The binder covers a mostly helical surface of a polymerase beta nucleotidyltransferase domain-containing protein from Bacillota, where hydrophobic and aromatic side chains lie among charged ones. It is a nanobody that meets this surface with its three variable loops (CDR1 to CDR3) and part of its framework. All structures and outcomes here come from a structure prediction model, and real binding may differ.

Target sequence: MNIDKDKVNKIIQFLTGNIEPYLIYLFGTSVNGIFREDSDIDIAFISDSNTTDYEIFMLAQKLANILKRDVDLINLKKASTVFRIQVIAKGEKIYCSDNKRRAYFEMYAFKDYATLNEEREIVLKNIKKRGKIYE

Starting binder: QVQLVESGGGLVQAGGSLRLSCAASGFLSNGIIMAWYRQAPGKQRELVAAILSDDVTDYADFVKGRFTISRGNAKNTVYLQMNSLSVEDTAVYYCATLDLYPDGSLYTYWGQGTQVTVSS

Numbering runs sequentially along each chain and follows no antibody scheme. Each mutant is compared with the baseline, the best design up to that point.

## Leu106 to His

What happens when binder Leu106, in CDR3, becomes His?

Prediction: A large loss of predicted binding. Leu106 rests against target Ile85, Gln86, Ala89 and Tyr113, and its backbone hydrogen-bonds to Tyr113. The mutant cannot be placed reliably on the target, suggesting that a polar ring suits this largely hydrophobic patch poorly.

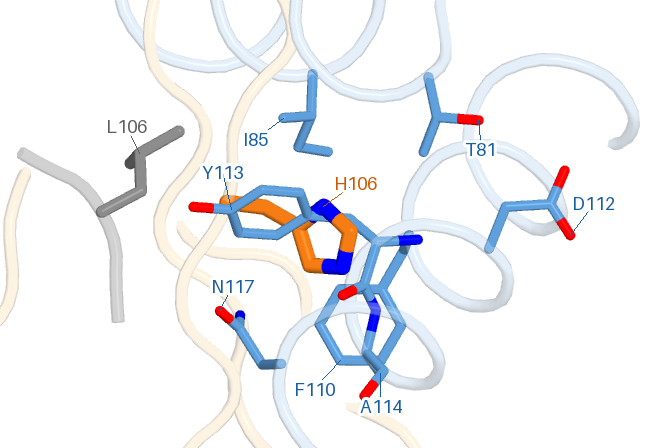
Leu106 to His, overlaid on the earlier pose near target Ile85 and Tyr113, with the old side chain gray, the new one orange and target residues blue. Each close-up shows one of several predicted models, with close polar atoms joined by dashes; the description keeps to bonds found in a majority of the models.

## Ile33 to Lys, Ala50 to Ile

How does the binder fare with Ile33 to Lys in CDR1 and Ala50 to Ile in CDR2?

Prediction: It is a far poorer predicted binder. Ile33 originally touches target Phe110 and Ala50 touches Met107, but no dependable arrangement emerges for the mutant. A buried charge or crowding could be responsible; the edits are not separated.

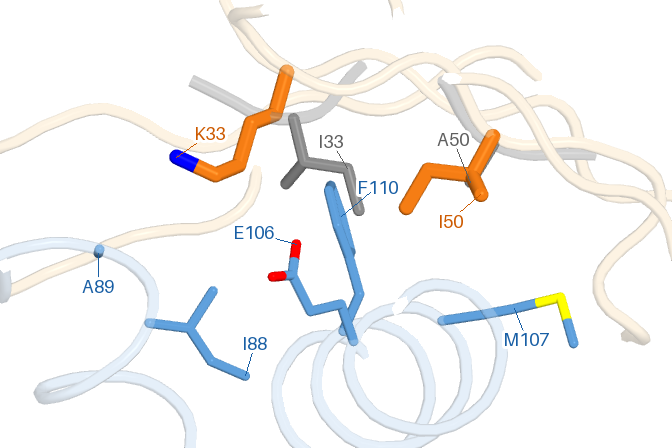
Ile33 to Lys and Ala50 to Ile, with target Glu106, Met107 and Phe110.

## Leu52 to Lys, Leu100 to Asp

What follows from Leu52 to Lys in CDR2 together with Leu100 to Asp in CDR3?

Prediction: Predicted affinity falls sharply. Binder Leu52 lies against target Ala103 and Glu106, while Leu100 only grazes Lys90. With both charged, the binder's placement becomes uncertain, and neither edit can be blamed alone.

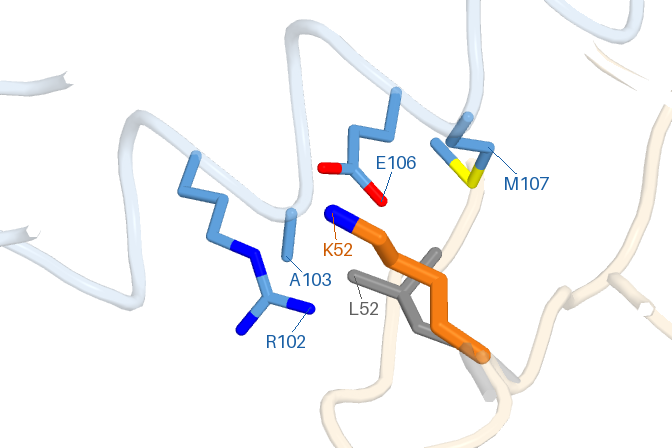
Leu52 to Lys, overlaid on the earlier pose beside target Arg102, Ala103 and Glu106.

## Ile33 to Tyr

What does an aromatic ring do in CDR1, with Ile33 to Tyr?

Prediction: The edit is predicted to be tolerated. Tyr33 keeps the contact with target Phe110 and reaches Met107. Nearby, binder Ile32 and Leu52 gain contacts while Ala35 and Leu47 lose some, perhaps an even trade. The baseline keeps Ile33.

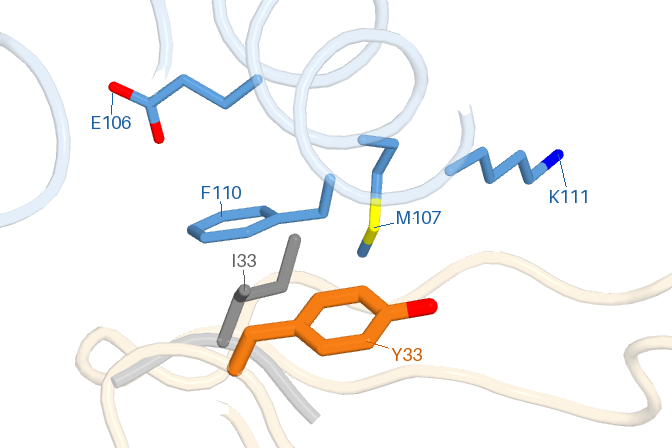
Ile33 to Tyr, with target Met107 and Phe110.

## Asp58 to Tyr

Does changing binder Asp58 to Tyr, in CDR2, matter?

Prediction: Predicted binding is essentially unchanged. Asp58 touches target Ala103 and Met107 and hydrogen-bonds to the backbone of Tyr104. The new ring leans on Tyr104 and Met107 without that bond, and binder Leu47 and Ala96 lose contacts. The edit is not kept.

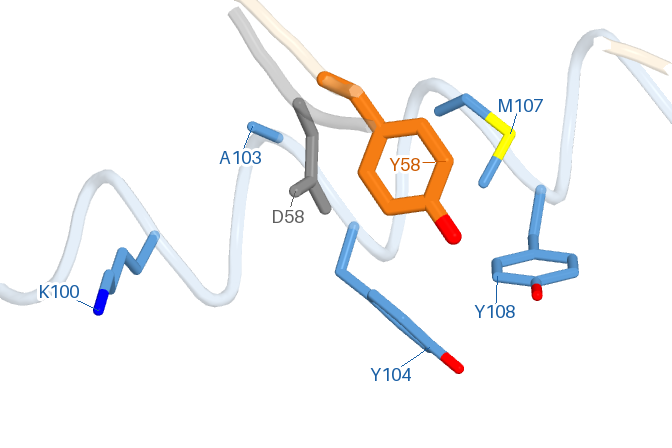
Asp58 to Tyr, with target Ala103, Tyr104 and Met107.

## Leu98 to Trp

How does the interface respond to Leu98 to Trp in CDR3?

Prediction: This is predicted to be severely damaging. Binder Leu98 sits among target Ile85, Phe110 and Tyr113, and the mutant finds no convincing position. Tryptophan is also hydrophobic, so its bulk is the likely problem.

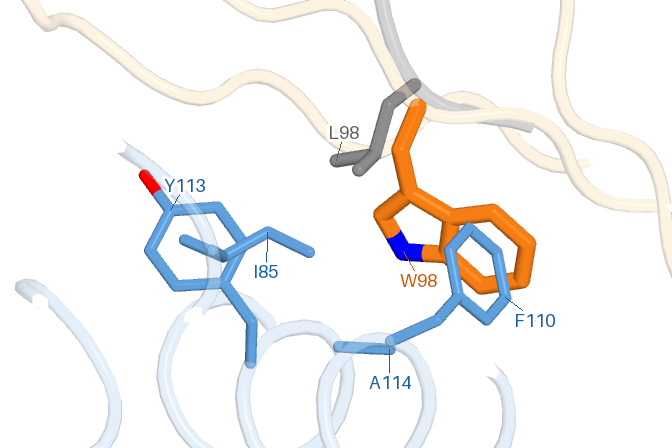
Leu98 to Trp, overlaid on the earlier pose among target Ile85, Phe110 and Tyr113.

## Thr108 to Val

What if a methyl replaces a hydroxyl in CDR3, through Thr108 to Val?

Prediction: Predicted binding is improved, and this mutant becomes the baseline. Thr108 touches target Ala114 and Asn117, hydrogen-bonding to the latter. Valine gives up the bond, keeps both neighbors and adds Phe110 and Tyr113; nonpolar contact with these rings seems to be worth more. Binder Ile32 also reaches target Ala89, and Ile33 reaches Glu106.

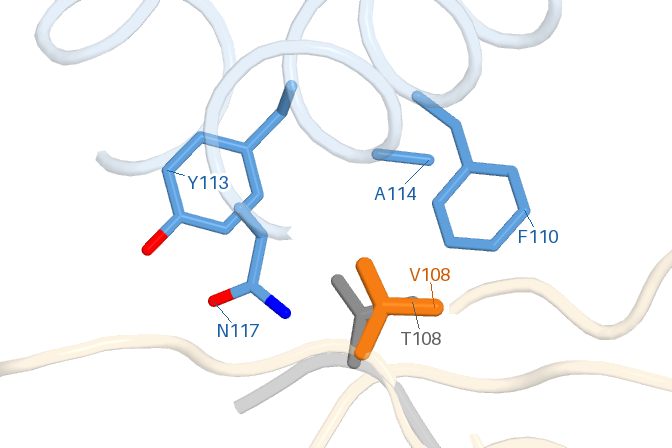
Thr108 to Val, with target Phe110, Tyr113, Ala114 and Asn117.

## Ala35 to Gly

What comes of trimming binder Ala35 to Gly in CDR1?

Prediction: Predicted affinity falls. The alanine methyl presses on target Phe110, which glycine hardly reaches, and binder Ala96 loses that ring too. The edit probably leaves a gap and may loosen the backbone.

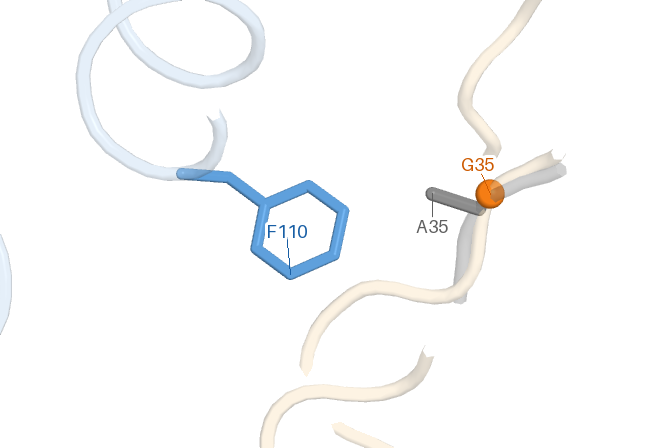
Ala35 to Gly, with target Phe110.

## Asp58 to Ala

How does the binder respond to Asp58 to Ala?

Prediction: It is a better predicted binder and the new baseline. Alanine retains target Ala103 and Met107 and adds Tyr104, to which the backbone of binder Tyr59 now hydrogen-bonds. A small, uncharged side chain may let this stretch settle against the helix.

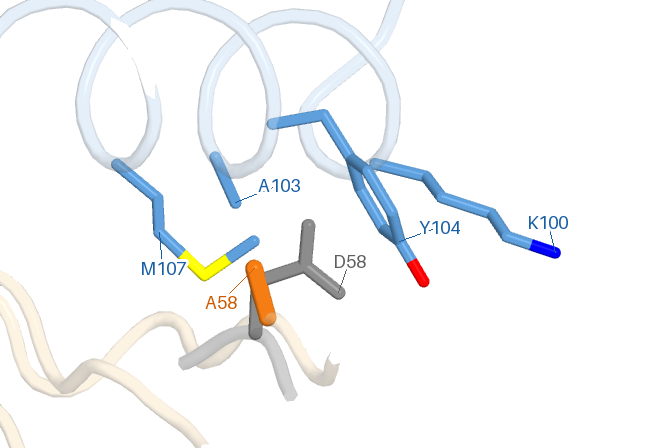
Asp58 to Ala, with target Ala103, Tyr104 and Met107.

## Leu52 to Arg

What is the effect of a positive charge in CDR2, from Leu52 to Arg?

Prediction: Predicted binding is reduced. Arginine forms a salt bridge with target Glu106, but loses leucine's contact with Ala103 and approaches the positive Arg102. Repulsion and lost packing plausibly outweigh the new ion pair.

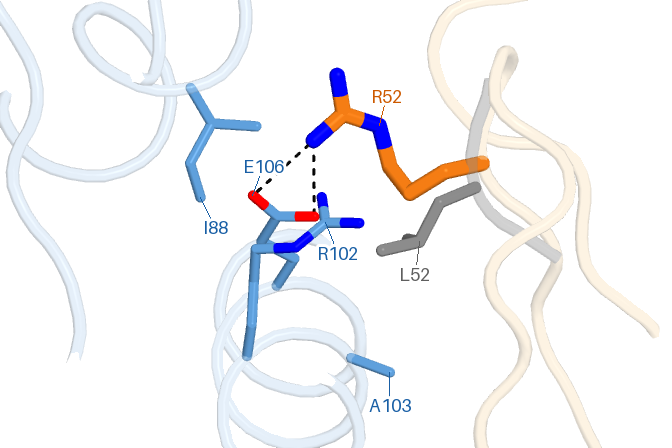
Leu52 to Arg, with target Arg102, Ala103 and Glu106.

## Ala58 to Val

What happens with a branched side chain, binder Ala58 to Val?

Prediction: A predicted loss. Valine meets the same target residues, Ala103, Tyr104 and Met107, while binder Leu47 in the framework parts from target Tyr108 and Lys111. The added volume may hold the surfaces apart.

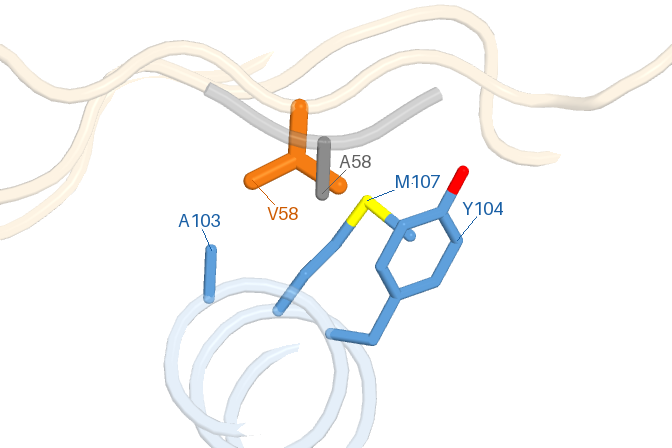
Ala58 to Val, with target Ala103, Tyr104 and Met107.

## Ala50 to Val, Thr97 to Val

Do Ala50 to Val in CDR2 and Thr97 to Val in CDR3 shift the balance?

Prediction: Predicted affinity stays about level, and the baseline stands. Binder position 50 still touches target Met107, while position 97 loses its faint contact with Phe110. Binder Leu47, Ala96 and Val108 also shed contacts, without evident net cost.

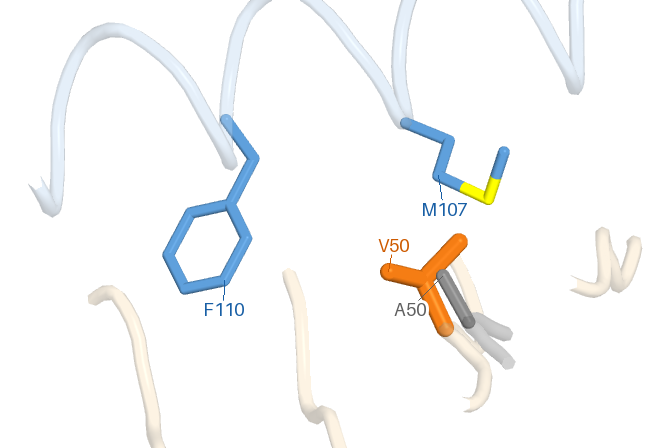
Ala50 to Val, with target Met107 and Phe110.

## Gly31 to Ile, Asp99 to Ile

What about Gly31 to Ile in CDR1 combined with Asp99 to Ile in CDR3?

Prediction: The pair is predicted to be advantageous, and both edits join the baseline. Neither position touches the target consistently, before or after, so contacts do not explain the result. An effect on loop shape is possible, from either edit or both.

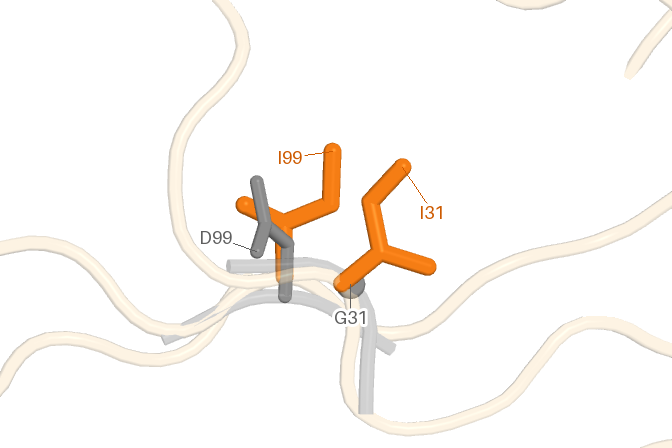
Gly31 to Ile and Asp99 to Ile, with no target residue close enough to draw.

## Ile32 to His

How does binder Ile32 to His, in CDR1, compare?

Prediction: The mutant is a poorer predicted binder. Histidine keeps isoleucine's contact with target Ala89 and adds a hydrogen bond to its backbone. That bond may not repay the cost of taking a polar ring out of water.

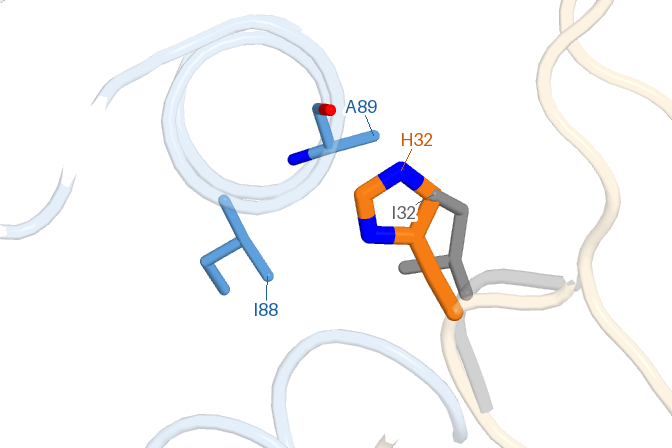
Ile32 to His, with target Ile88 and Ala89.

## Ala58 to Tyr

What does binder Ala58 to Tyr do on the present baseline?

Prediction: Predicted binding is greatly reduced. Tyrosine adds target Tyr104 and Tyr108 to Ala103 and Met107, and some other binder residues gain contacts. However, binder Leu47 loses Tyr108 and Lys111, as it does with Val58, and Ala35 loses Phe110. Tyrosine roughly matches aspartate in the earlier mutant, but here it replaces alanine, whose small size apparently fits better than either.

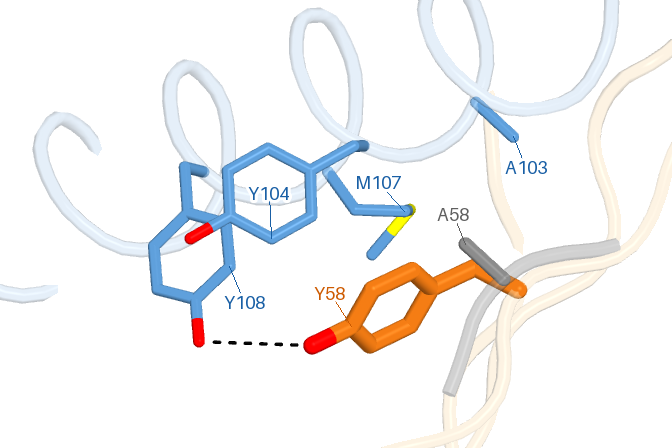
Ala58 to Tyr, with target Ala103, Tyr104, Met107 and Tyr108.

## Val56 to Ala, Tyr107 to Pro

What results from Val56 to Ala in CDR2 plus Tyr107 to Pro in CDR3?

Prediction: Together they are predicted to be tolerated, but are not carried forward. Val56 rests on target Asn99, whereas alanine only brushes Asn99, Arg102 and Ala103. Binder Tyr107 has no lasting contact, and proline skims target Asn117. New contacts from binder Tyr37 and Leu106 may offset the lighter packing.

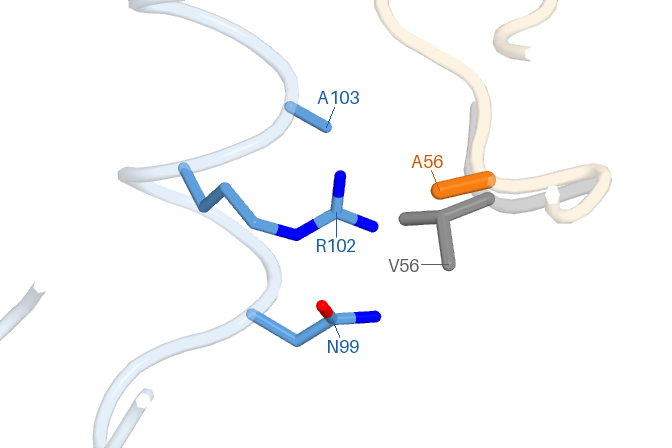
Val56 to Ala, with target Asn99, Arg102 and Ala103.

## Tyr107 to His

Does binder Tyr107 to His make a difference on its own?

Prediction: Predicted binding is about the same, and the baseline stays. Neither side chain engages the target steadily, which probably explains the indifference.

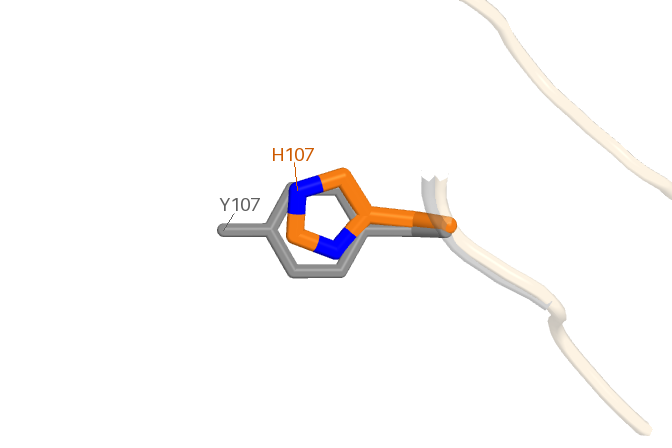
Tyr107 to His, with no target residue close enough to draw.

## What the predictions favor

The best design carries Gly31 to Ile, Asp58 to Ala, Asp99 to Ile and Thr108 to Val. It is a far better predicted binder than the start, with a confidently modelled interface.

Final binder: QVQLVESGGGLVQAGGSLRLSCAASGFLSNIIIMAWYRQAPGKQRELVAAILSDDVTAYADFVKGRFTISRGNAKNTVYLQMNSLSVEDTAVYYCATLILYPDGSLYVYWGQGTQVTVSS

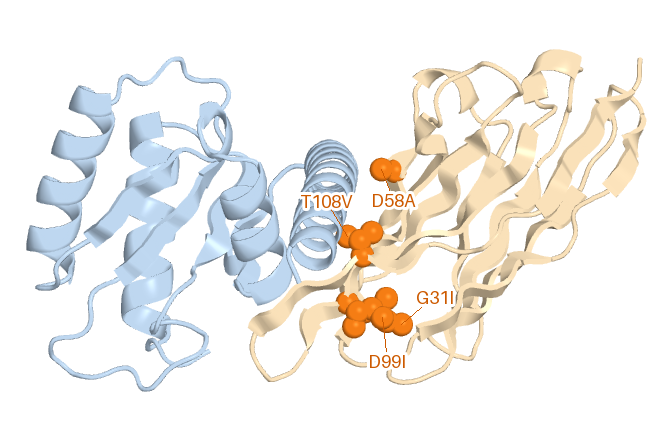
The final complex, with the target pale blue, the binder pale orange and side chains that differ from the start as orange spheres.

The predictions favor a closely fitted hydrophobic cover over target Met107, Phe110 and Tyr113. Binder Ile33, Ala35, Ala96, Leu98 and Val108 surround Phe110, while Leu47, Ala50 and Ala58 cover Met107. Salt bridges join binder Arg45 to target Glu118, and binder Asp54 to target Lys93 and Arg102, though no mutant tests them.

On the binder, nonpolar side chains are preferred at positions 32, 52, 106 and 108, alanine at 35 and 58, and leucine over tryptophan at 98. Position 33 accepts tyrosine, 107 is permissive, and isoleucines at 31 and 99 are favored as a pair. The predictions argue against extra bulk at 58 or 98, glycine at 35, histidine at 32 or 106, and positive charge at 52, even where such an edit adds a hydrogen bond, a salt bridge or more contact.